The target is an HMA domain-containing protein from Aequorivita, possibly a single domain of it.

Target sequence: MFELTTLDLNQTTTLNQQVLVFGSNIDTQLKETVVKVLLQDLPGVTDISVDRDNWERILRLECNPEVPSDLVVAKVRSIGFKCYELVG

Starting nanobody, numbered sequentially like the target: EVQLVESGGGLVQPGGSLRLSCVGSGRRFVLYNVGWYRQAPGQEPEFLARIDVLHGTDYADSVKGRFTISRDLAKSTVYLQMDYLKPEDTAVYYCNAVSIVTGAEAWGQGTQVTVSS

Predicted structure:
Amino acid sequence: MFELTTLDLNQTTTLNQQVLVFGSNIDTQLKETVVKVLLQDLPGVTDISVDRDNWERILRLECNPEVPSDLVVAKVRSIGFKCYELVG
Amino acid sequence: EVQLVESGGGLVQPGGSLRLSCVGSGRRFVLYNVGWYRQAPGQEPEFLARIDVLHGTDYADSVKGRFTISRDLAKSTVYLQMDYLKPEDTAVYYCNAVSIVTGAEAWGQGTQVTVSS
């Protein structure tokens, strides 16, 4: 009895994700669009969201665990935004 | 990298208006500062206006108050609205884009603007 189960052995990299959370000054749709385009090229990015209604304008990033939070802060600051990691 | 396509040039009477368009390729166009320059025959290129990725604008004194730069993200387009045109505005107008990430630069082909009675 041989079963041809199509187990997708190509499991996505989503099983190896970290969540990074930052305070920011991203308070408009334009700024949110810019930062999403800036950060989407980081390794393994599966989600980028901004809570613009939060007073800290929370930037949330799901990505490969190898991505240092300092790299994200540096990239966001390099285009003129405020960005600081939120300690859990 | 990014390719730019300019349009909207042509012949217009003094006091008239034209709107130039610069369409940028790709979603990464949003990460470019975009500017307009012009060059008349025998002249050095002249900076006119720039709009950055946050829609901050900067204008040359020579066109302030008459020219307006704007940006439509959904259309990947930067516009130069030119009002109260004068014969001295006659030139080839160029769009320029510079990546804020890499510094990569792109130029459009140029579009002729002629202001003549």
């Amino acid at each position: 009895m041989f079963e041809l189960t199509t187990l997708d052995l190509n499991q996505t990299t989503t099983l190896n994700q970290q969540v990074l959370v930052f305070g920011s000054n991203i308070d408009t749709q334009l700024k949110e669009t810019v930062v999403k385009v800036l950060l989407q090229d980081l390794p393994g990015v599966t989600d980028i969201s901004v809570d613009r209604d939060n007073w800290e304008r929370i930037l949330r990033l799901e990505c490969n665990p190898e991505v240092p939070s300092d790299l994200v802060v540096a990239k966001v600051r390099s285009i003129g935004f405020k960005c600081y990691e939120l300690v859990g | 990298e990014v390719q730019l396509v300019e349009s909207g040039g042509g012949l217009v009477q003094p006091g008239g208006s034209l709107r130039l368009s610069c369409v940028g390729s790709g979603r990464r166009f949003v990460l470019y500062n975009v500017g307009w320059y012009r060059q008349a025959p025998g002249q050095e290129p002249e900076f006119l206006a720039r709009i950055d990725v946050l829609h901050g604008t900067d204008y040359a004194d020579s066109v302030k108050g008459r020219f307006t730069i704007s940006r439509d993200l959904a259309k990947s387009t930067v516009y130069l609205q030119m009002d109260y045109l004068k014969p001295e505005d006659t030139a080839v107008y160029y769009c320029n884009a510079v990546s804020i990430v890499t510094g990569a630069e792109a130029w459009g082909q140029g579009t002729q603007v002629t202001v003549s009675s």

Every structure and outcome here is a computed prediction, and nothing has been measured.

The first candidate makes the substitution L54R in the nanobody's CDR2, where the leucine rests against the target's F81. It is predicted to bind far worse, and no reliable binding arrangement emerges. Arginine probably brings a charge to a spot that suits an oily side chain. The starting design remains the template, the best design so far.

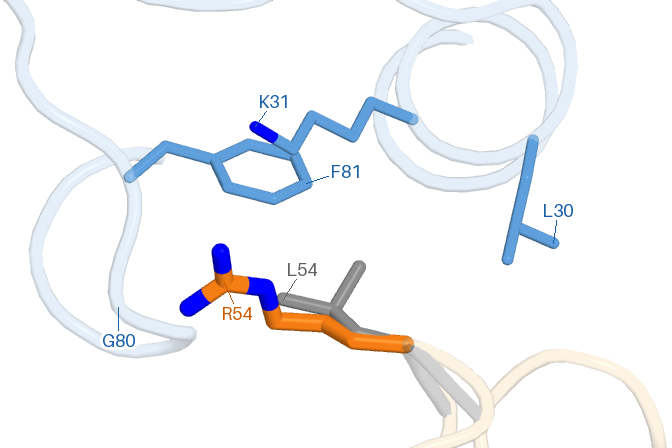
L54R overlaid on the template's pose near the target's L30, K31, G80 and F81, with the old side chain gray, the new one orange and target residues blue. Throughout, dashed lines are the polar contacts of just the one model drawn; only those that persist from model to model count as bonds in the text.

Next come R28T and V30L in CDR1, H55G in CDR2 and I100V in CDR3. In the template, R28 forms a salt bridge with the target's D41, while V30, H55 and I100 lie against the target's V37, L30 and I79, respectively. The combination is predicted to be damaging and is dropped. Its placement is too uncertain to single out a cause.

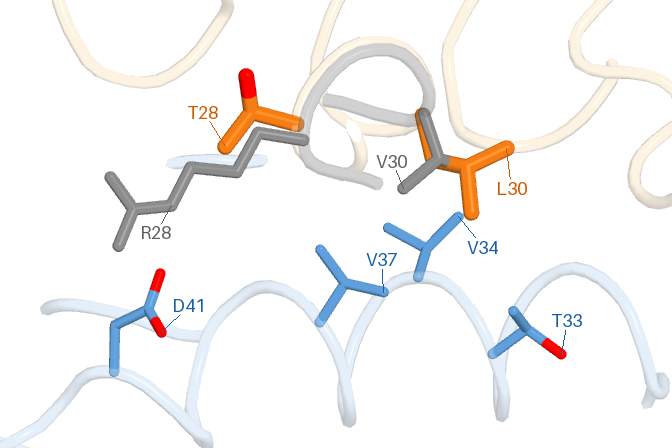
V30L and R28T beside the target's T33, V34, V37 and D41.

S99G removes a CDR3 side chain that has no consistent contact with the target. The substitution is predicted to be tolerated, with essentially no change. Glycine makes no steady contact either, which may be why it matters so little. The template keeps its serine.

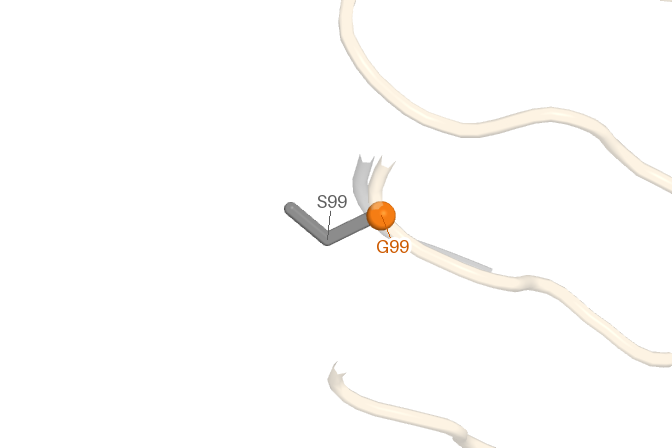
S99G, with no target residue close enough to be drawn.

Another candidate combines R28T, V30I, D52E and V101A. R28 pairs with the target's D41 and V30 meets its V37, while D52 in CDR2 has no steady partner and V101 in CDR3 grazes the target's L38. This one is predicted to bind better and becomes the template.

I30 now spreads across the target's T33, V34 and V37, and the binder's L31 also reaches V34. T28 only brushes V37, but neighboring R27 takes over the salt bridge to D41. E52 stays unengaged, A101 lightly touches the target's L38 and I79, and the binder's H55 and framework L73 leave the target's L30. Fuller coverage of the hydrophobic helical surface is a plausible explanation, though no substitution can be credited alone.

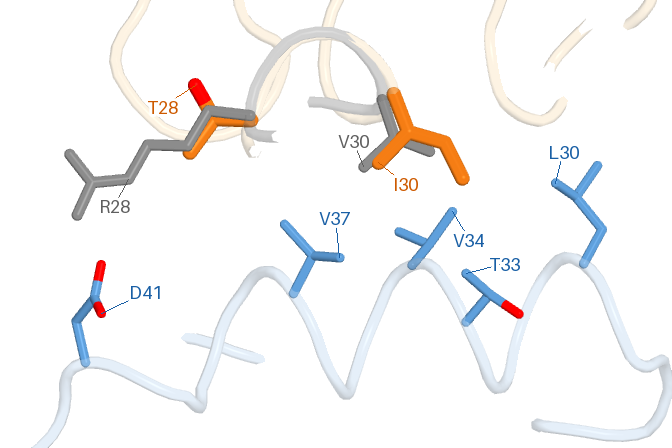
V30I and R28T with the target's L30, T33, V34, V37 and D41.

L54R is tried on this new template, where the leucine still sits against the target's F81. The substitution is predicted to be severely damaging, and the binder has no dependable placement. The same result in both backgrounds suggests that a long, charged side chain suits this site poorly, perhaps all the more with the target's positive K31 nearby. L54 stays.

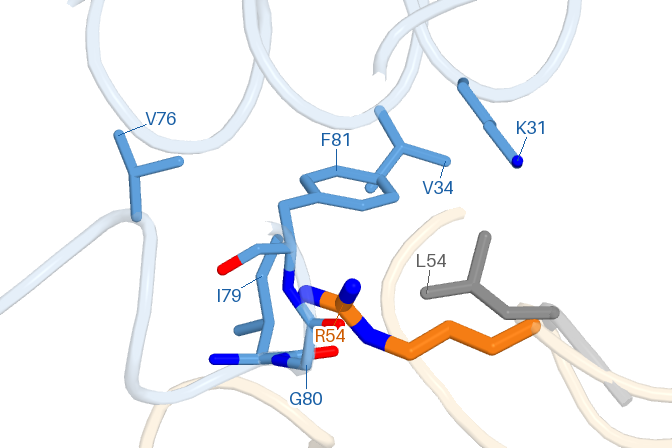
L54R overlaid on the template's pose, near the target's K31, V34, I79 and F81.

The next set is I30A, E52D, G56S and A101V. I30 covers the target's T33, V34 and V37, and A101 skims its L38 and I79, while E52 and G56 in CDR2 have no lasting contacts. Binding is predicted to be much worse, so the template stands. A30 retains only V37, the other new residues change little, and the binder's H55 returns to the target's L30. Lost packing at position 30 is the likeliest cause, since alanine has just a methyl group to offer.

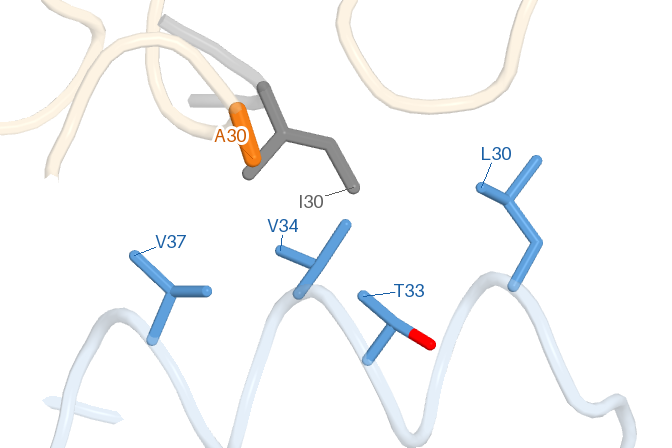
I30A next to the target's L30, T33, V34 and V37.

R27H replaces the CDR1 arginine that forms the salt bridge with the target's D41. The substitution is predicted to be advantageous and joins the template. Histidine both hydrogen-bonds to D41 and packs against it. Its compact ring may fit here better than a long, flexible arginine, and an exposed salt bridge often contributes little because water competes for both charges.

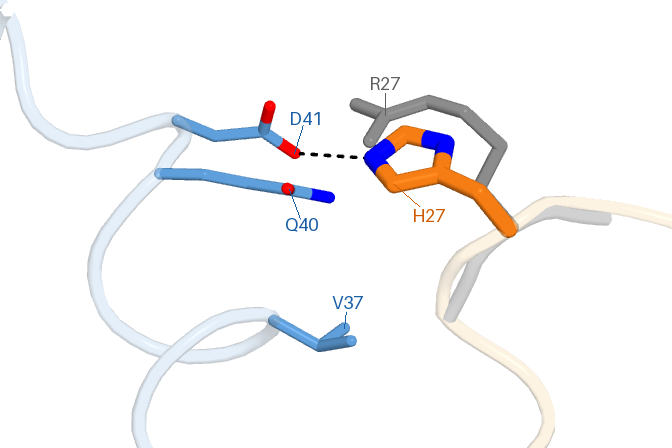
R27H facing the target's V37, Q40 and D41.

H27F, I30V, L54T and I100V arrive together. They alter the binder's hydrogen bond to the target's D41 and its packing on the target's T33, V34 and V37 (from I30), F81 (from L54) and I79 (from I100). The candidate is predicted to bind far worse and is discarded, with no trustworthy model of the complex. Phenylalanine lacks histidine's hydrogen-bonding nitrogens and the other replacements all shrink hydrophobic side chains, so several losses may add up.

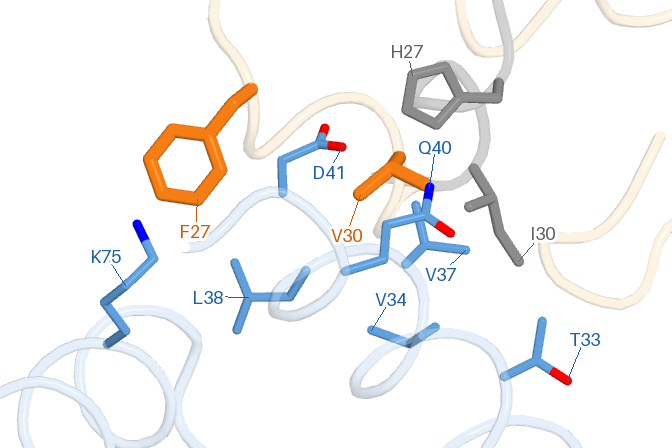
I30V and H27F along the target's T33, V34, V37, L38, Q40 and D41.

Another candidate carries T28N, I30F, L31F and V53Q. Between them, the binder's I30 and L31 cover the target's T33, V34, V37 and L38. T28 grazes the target's V37 and D41, and V53 in CDR2 grazes its L30 and V34. The set is predicted to be highly damaging and is not kept. The binder's position is unresolved, but adjacent phenylalanines may crowd the helix, and glutamine puts a polar group near oily residues.

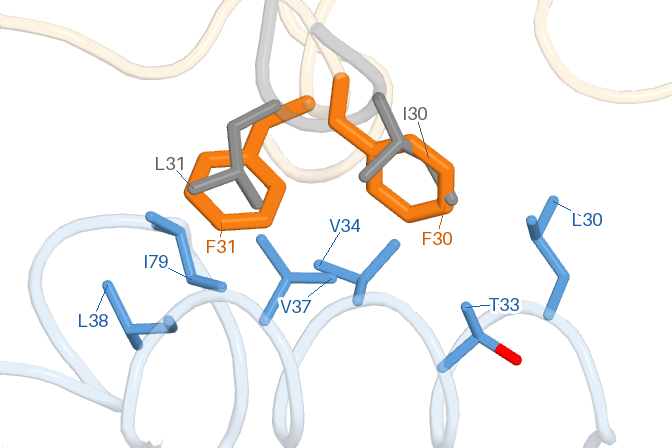
L31F and I30F among the target's L30, T33, V34, V37, L38 and I79.

L54F and H55G change neighboring CDR2 residues, of which L54 leans on the target's F81 and H55 by now has no regular contact. The pair is predicted to bind better, and both enter the template. F54 keeps F81 and adds the target's K31 and V34, while G55 stays out of contact. The broad ring probably fills more of the space among these side chains, including the hydrocarbon stem of the lysine. Glycine could also help the loop adjust, and the two effects cannot be separated.

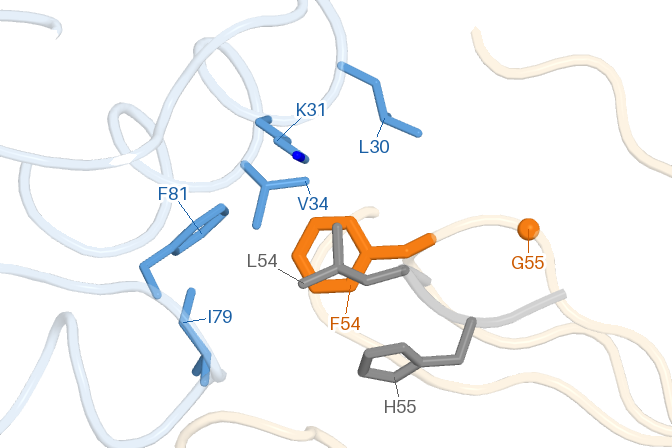
L54F and H55G near the target's L30, K31, V34, I79 and F81.

Next are T28V, I30V, V53L and A101S. In the current template, T28 rests on the target's V37, I30 on its T33, V34 and V37, and V53 on its V34, while A101 skims its L38 and I79. The candidate is predicted to bind worse and is set aside. V28 keeps V37, but V30 loses T33 and V34, and L53 moves from V34 to the target's L30. S101 only brushes the target's L38, S78 and I79. The binder's H27 also stops packing on the target's Q40 and D41. Thinner coverage around V34 may account for part of the decline.

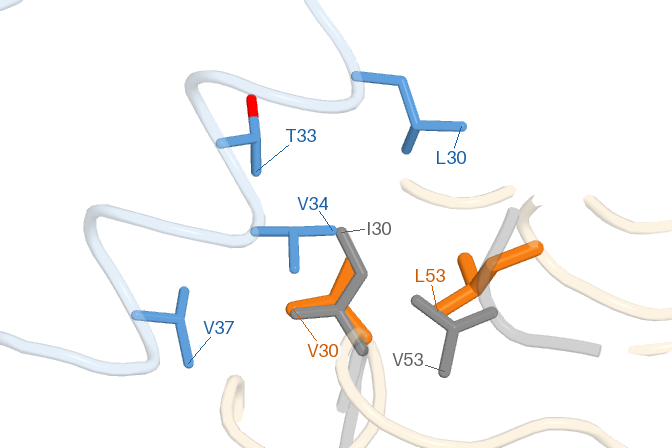
I30V and V53L beside the target's L30, T33, V34 and V37.

L31D changes the CDR1 leucine that nestles against the target's V34, V37 and L38. On its own, this substitution is predicted to be severely damaging, leaving no credible bound arrangement. Aspartate would have to shed water to sit among hydrocarbon side chains that cannot balance its charge, which likely explains the result. L31 is retained.

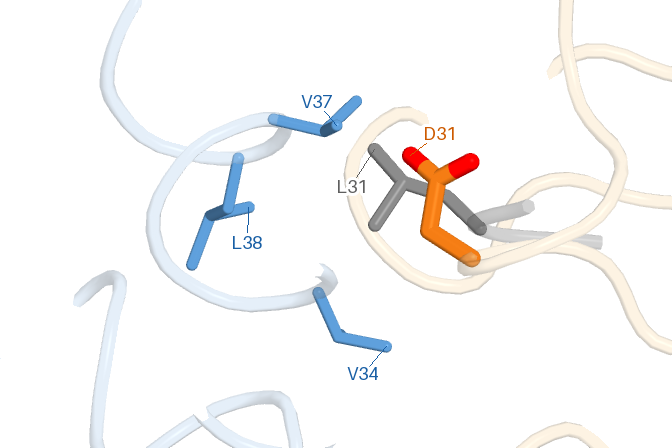
L31D overlaid on the template's pose against the target's V34, V37 and L38.

I30V, V53W, F54M and A101I follow. The binder's I30, V53 and F54 all meet the target's V34, with I30 also on its T33 and V37 and F54 on its K31 and F81. A101 just reaches the target's L38 and I79. Predicted binding is far worse, and the template is unchanged. No clear placement is available to explain why, but every replacement is hydrophobic, which suggests that shape matters as well as oiliness.

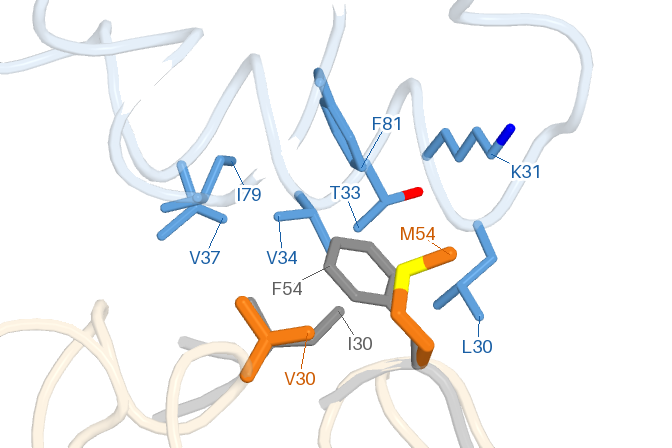
F54M and I30V with the target's K31, T33, V34, V37 and F81.

I30T and F54V alter the residues covering the target's T33, V34 and V37 and its K31, V34 and F81, respectively. Together they are predicted to be very damaging, and neither is adopted. The complex cannot be modelled with confidence. Both side chains are shorter and threonine adds a hydroxyl, so the hydrophobic patch is probably left poorly covered.

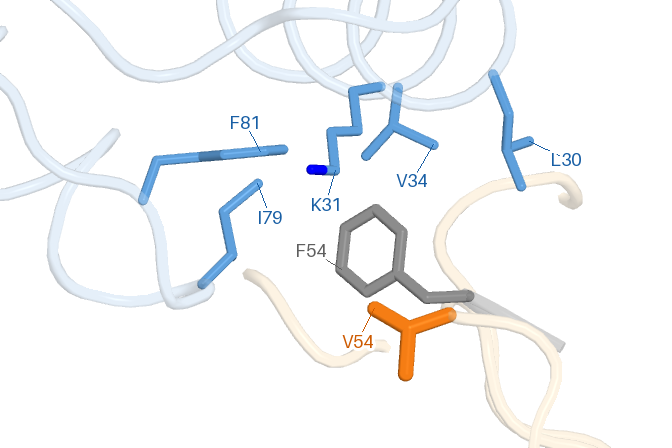
F54V overlaid on the template's pose near the target's K31, V34, I79 and F81.

Another combination is T28Y, L31V, F54V and I100Y. On the target, T28 contacts V37, L31 contacts V34, V37 and L38, F54 contacts K31, V34 and F81, and I100 contacts I79. This candidate is predicted to bind much worse and is rejected, again without a reliable placement. The valines may leave gaps, and the tyrosines may not fit where smaller residues sat.

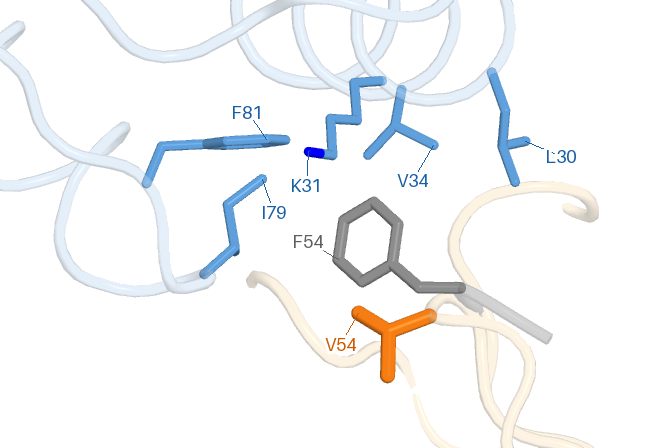
F54V overlaid on the template's pose, with the target's L30, K31, V34 and F81.

F54L and A101V restore two starting residues, replacing the ring that touches the target's K31, V34 and F81 and the alanine that skims its L38 and I79. The pair is predicted to bind worse, so the template holds. L54 keeps K31 and F81 but loses V34, V101 makes the same faint contacts as alanine, and the binder's H27 slips off the target's Q40. This fits the idea that phenylalanine's extra reach helps, although A101V may contribute.

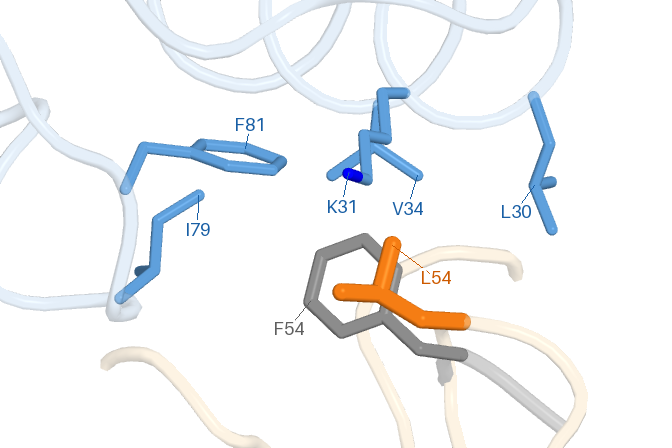
F54L among the target's L30, K31, V34, I79 and F81.

The best design overall carries R27H, R28T, V30I, D52E, L54F, H55G and V101A. It is predicted to bind far better than the starting nanobody, and its interface is modelled with confidence.

Final sequence: EVQLVESGGGLVQPGGSLRLSCVGSGHTFILYNVGWYRQAPGQEPEFLARIEVFGGTDYADSVKGRFTISRDLAKSTVYLQMDYLKPEDTAVYYCNAVSIATGAEAWGQGTQVTVSS

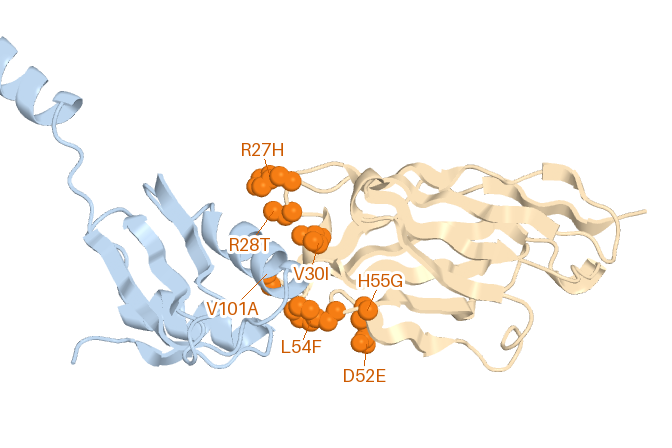
The final complex, with the target pale blue, the binder pale orange and side chains that differ from the start shown as orange spheres.

The predictions favor a binder that closely covers the target's hydrophobic helical surface at V34, V37 and L38 and extends to I79 and F81. In CDR1, that means medium-sized aliphatic side chains, with isoleucine at 30 and leucine at 31. In CDR2, they favor phenylalanine at 54, spanning the target's K31, V34 and F81. The binder's T28, V53 and I100 complete the packing on the target's V37, V34 and I79, though none was tested alone. At the polar edge, histidine at 27 is preferred to arginine for engaging the target's D41.

The clearest thing to avoid is charge in the hydrophobic contacts, as with aspartate at 31 or arginine at 54. Smaller side chains at 30 and 54, and bulky aromatics at 28, 30, 31, 53 or 100, also appear only in candidates predicted to bind worse, but always alongside other substitutions, so those warnings are less certain.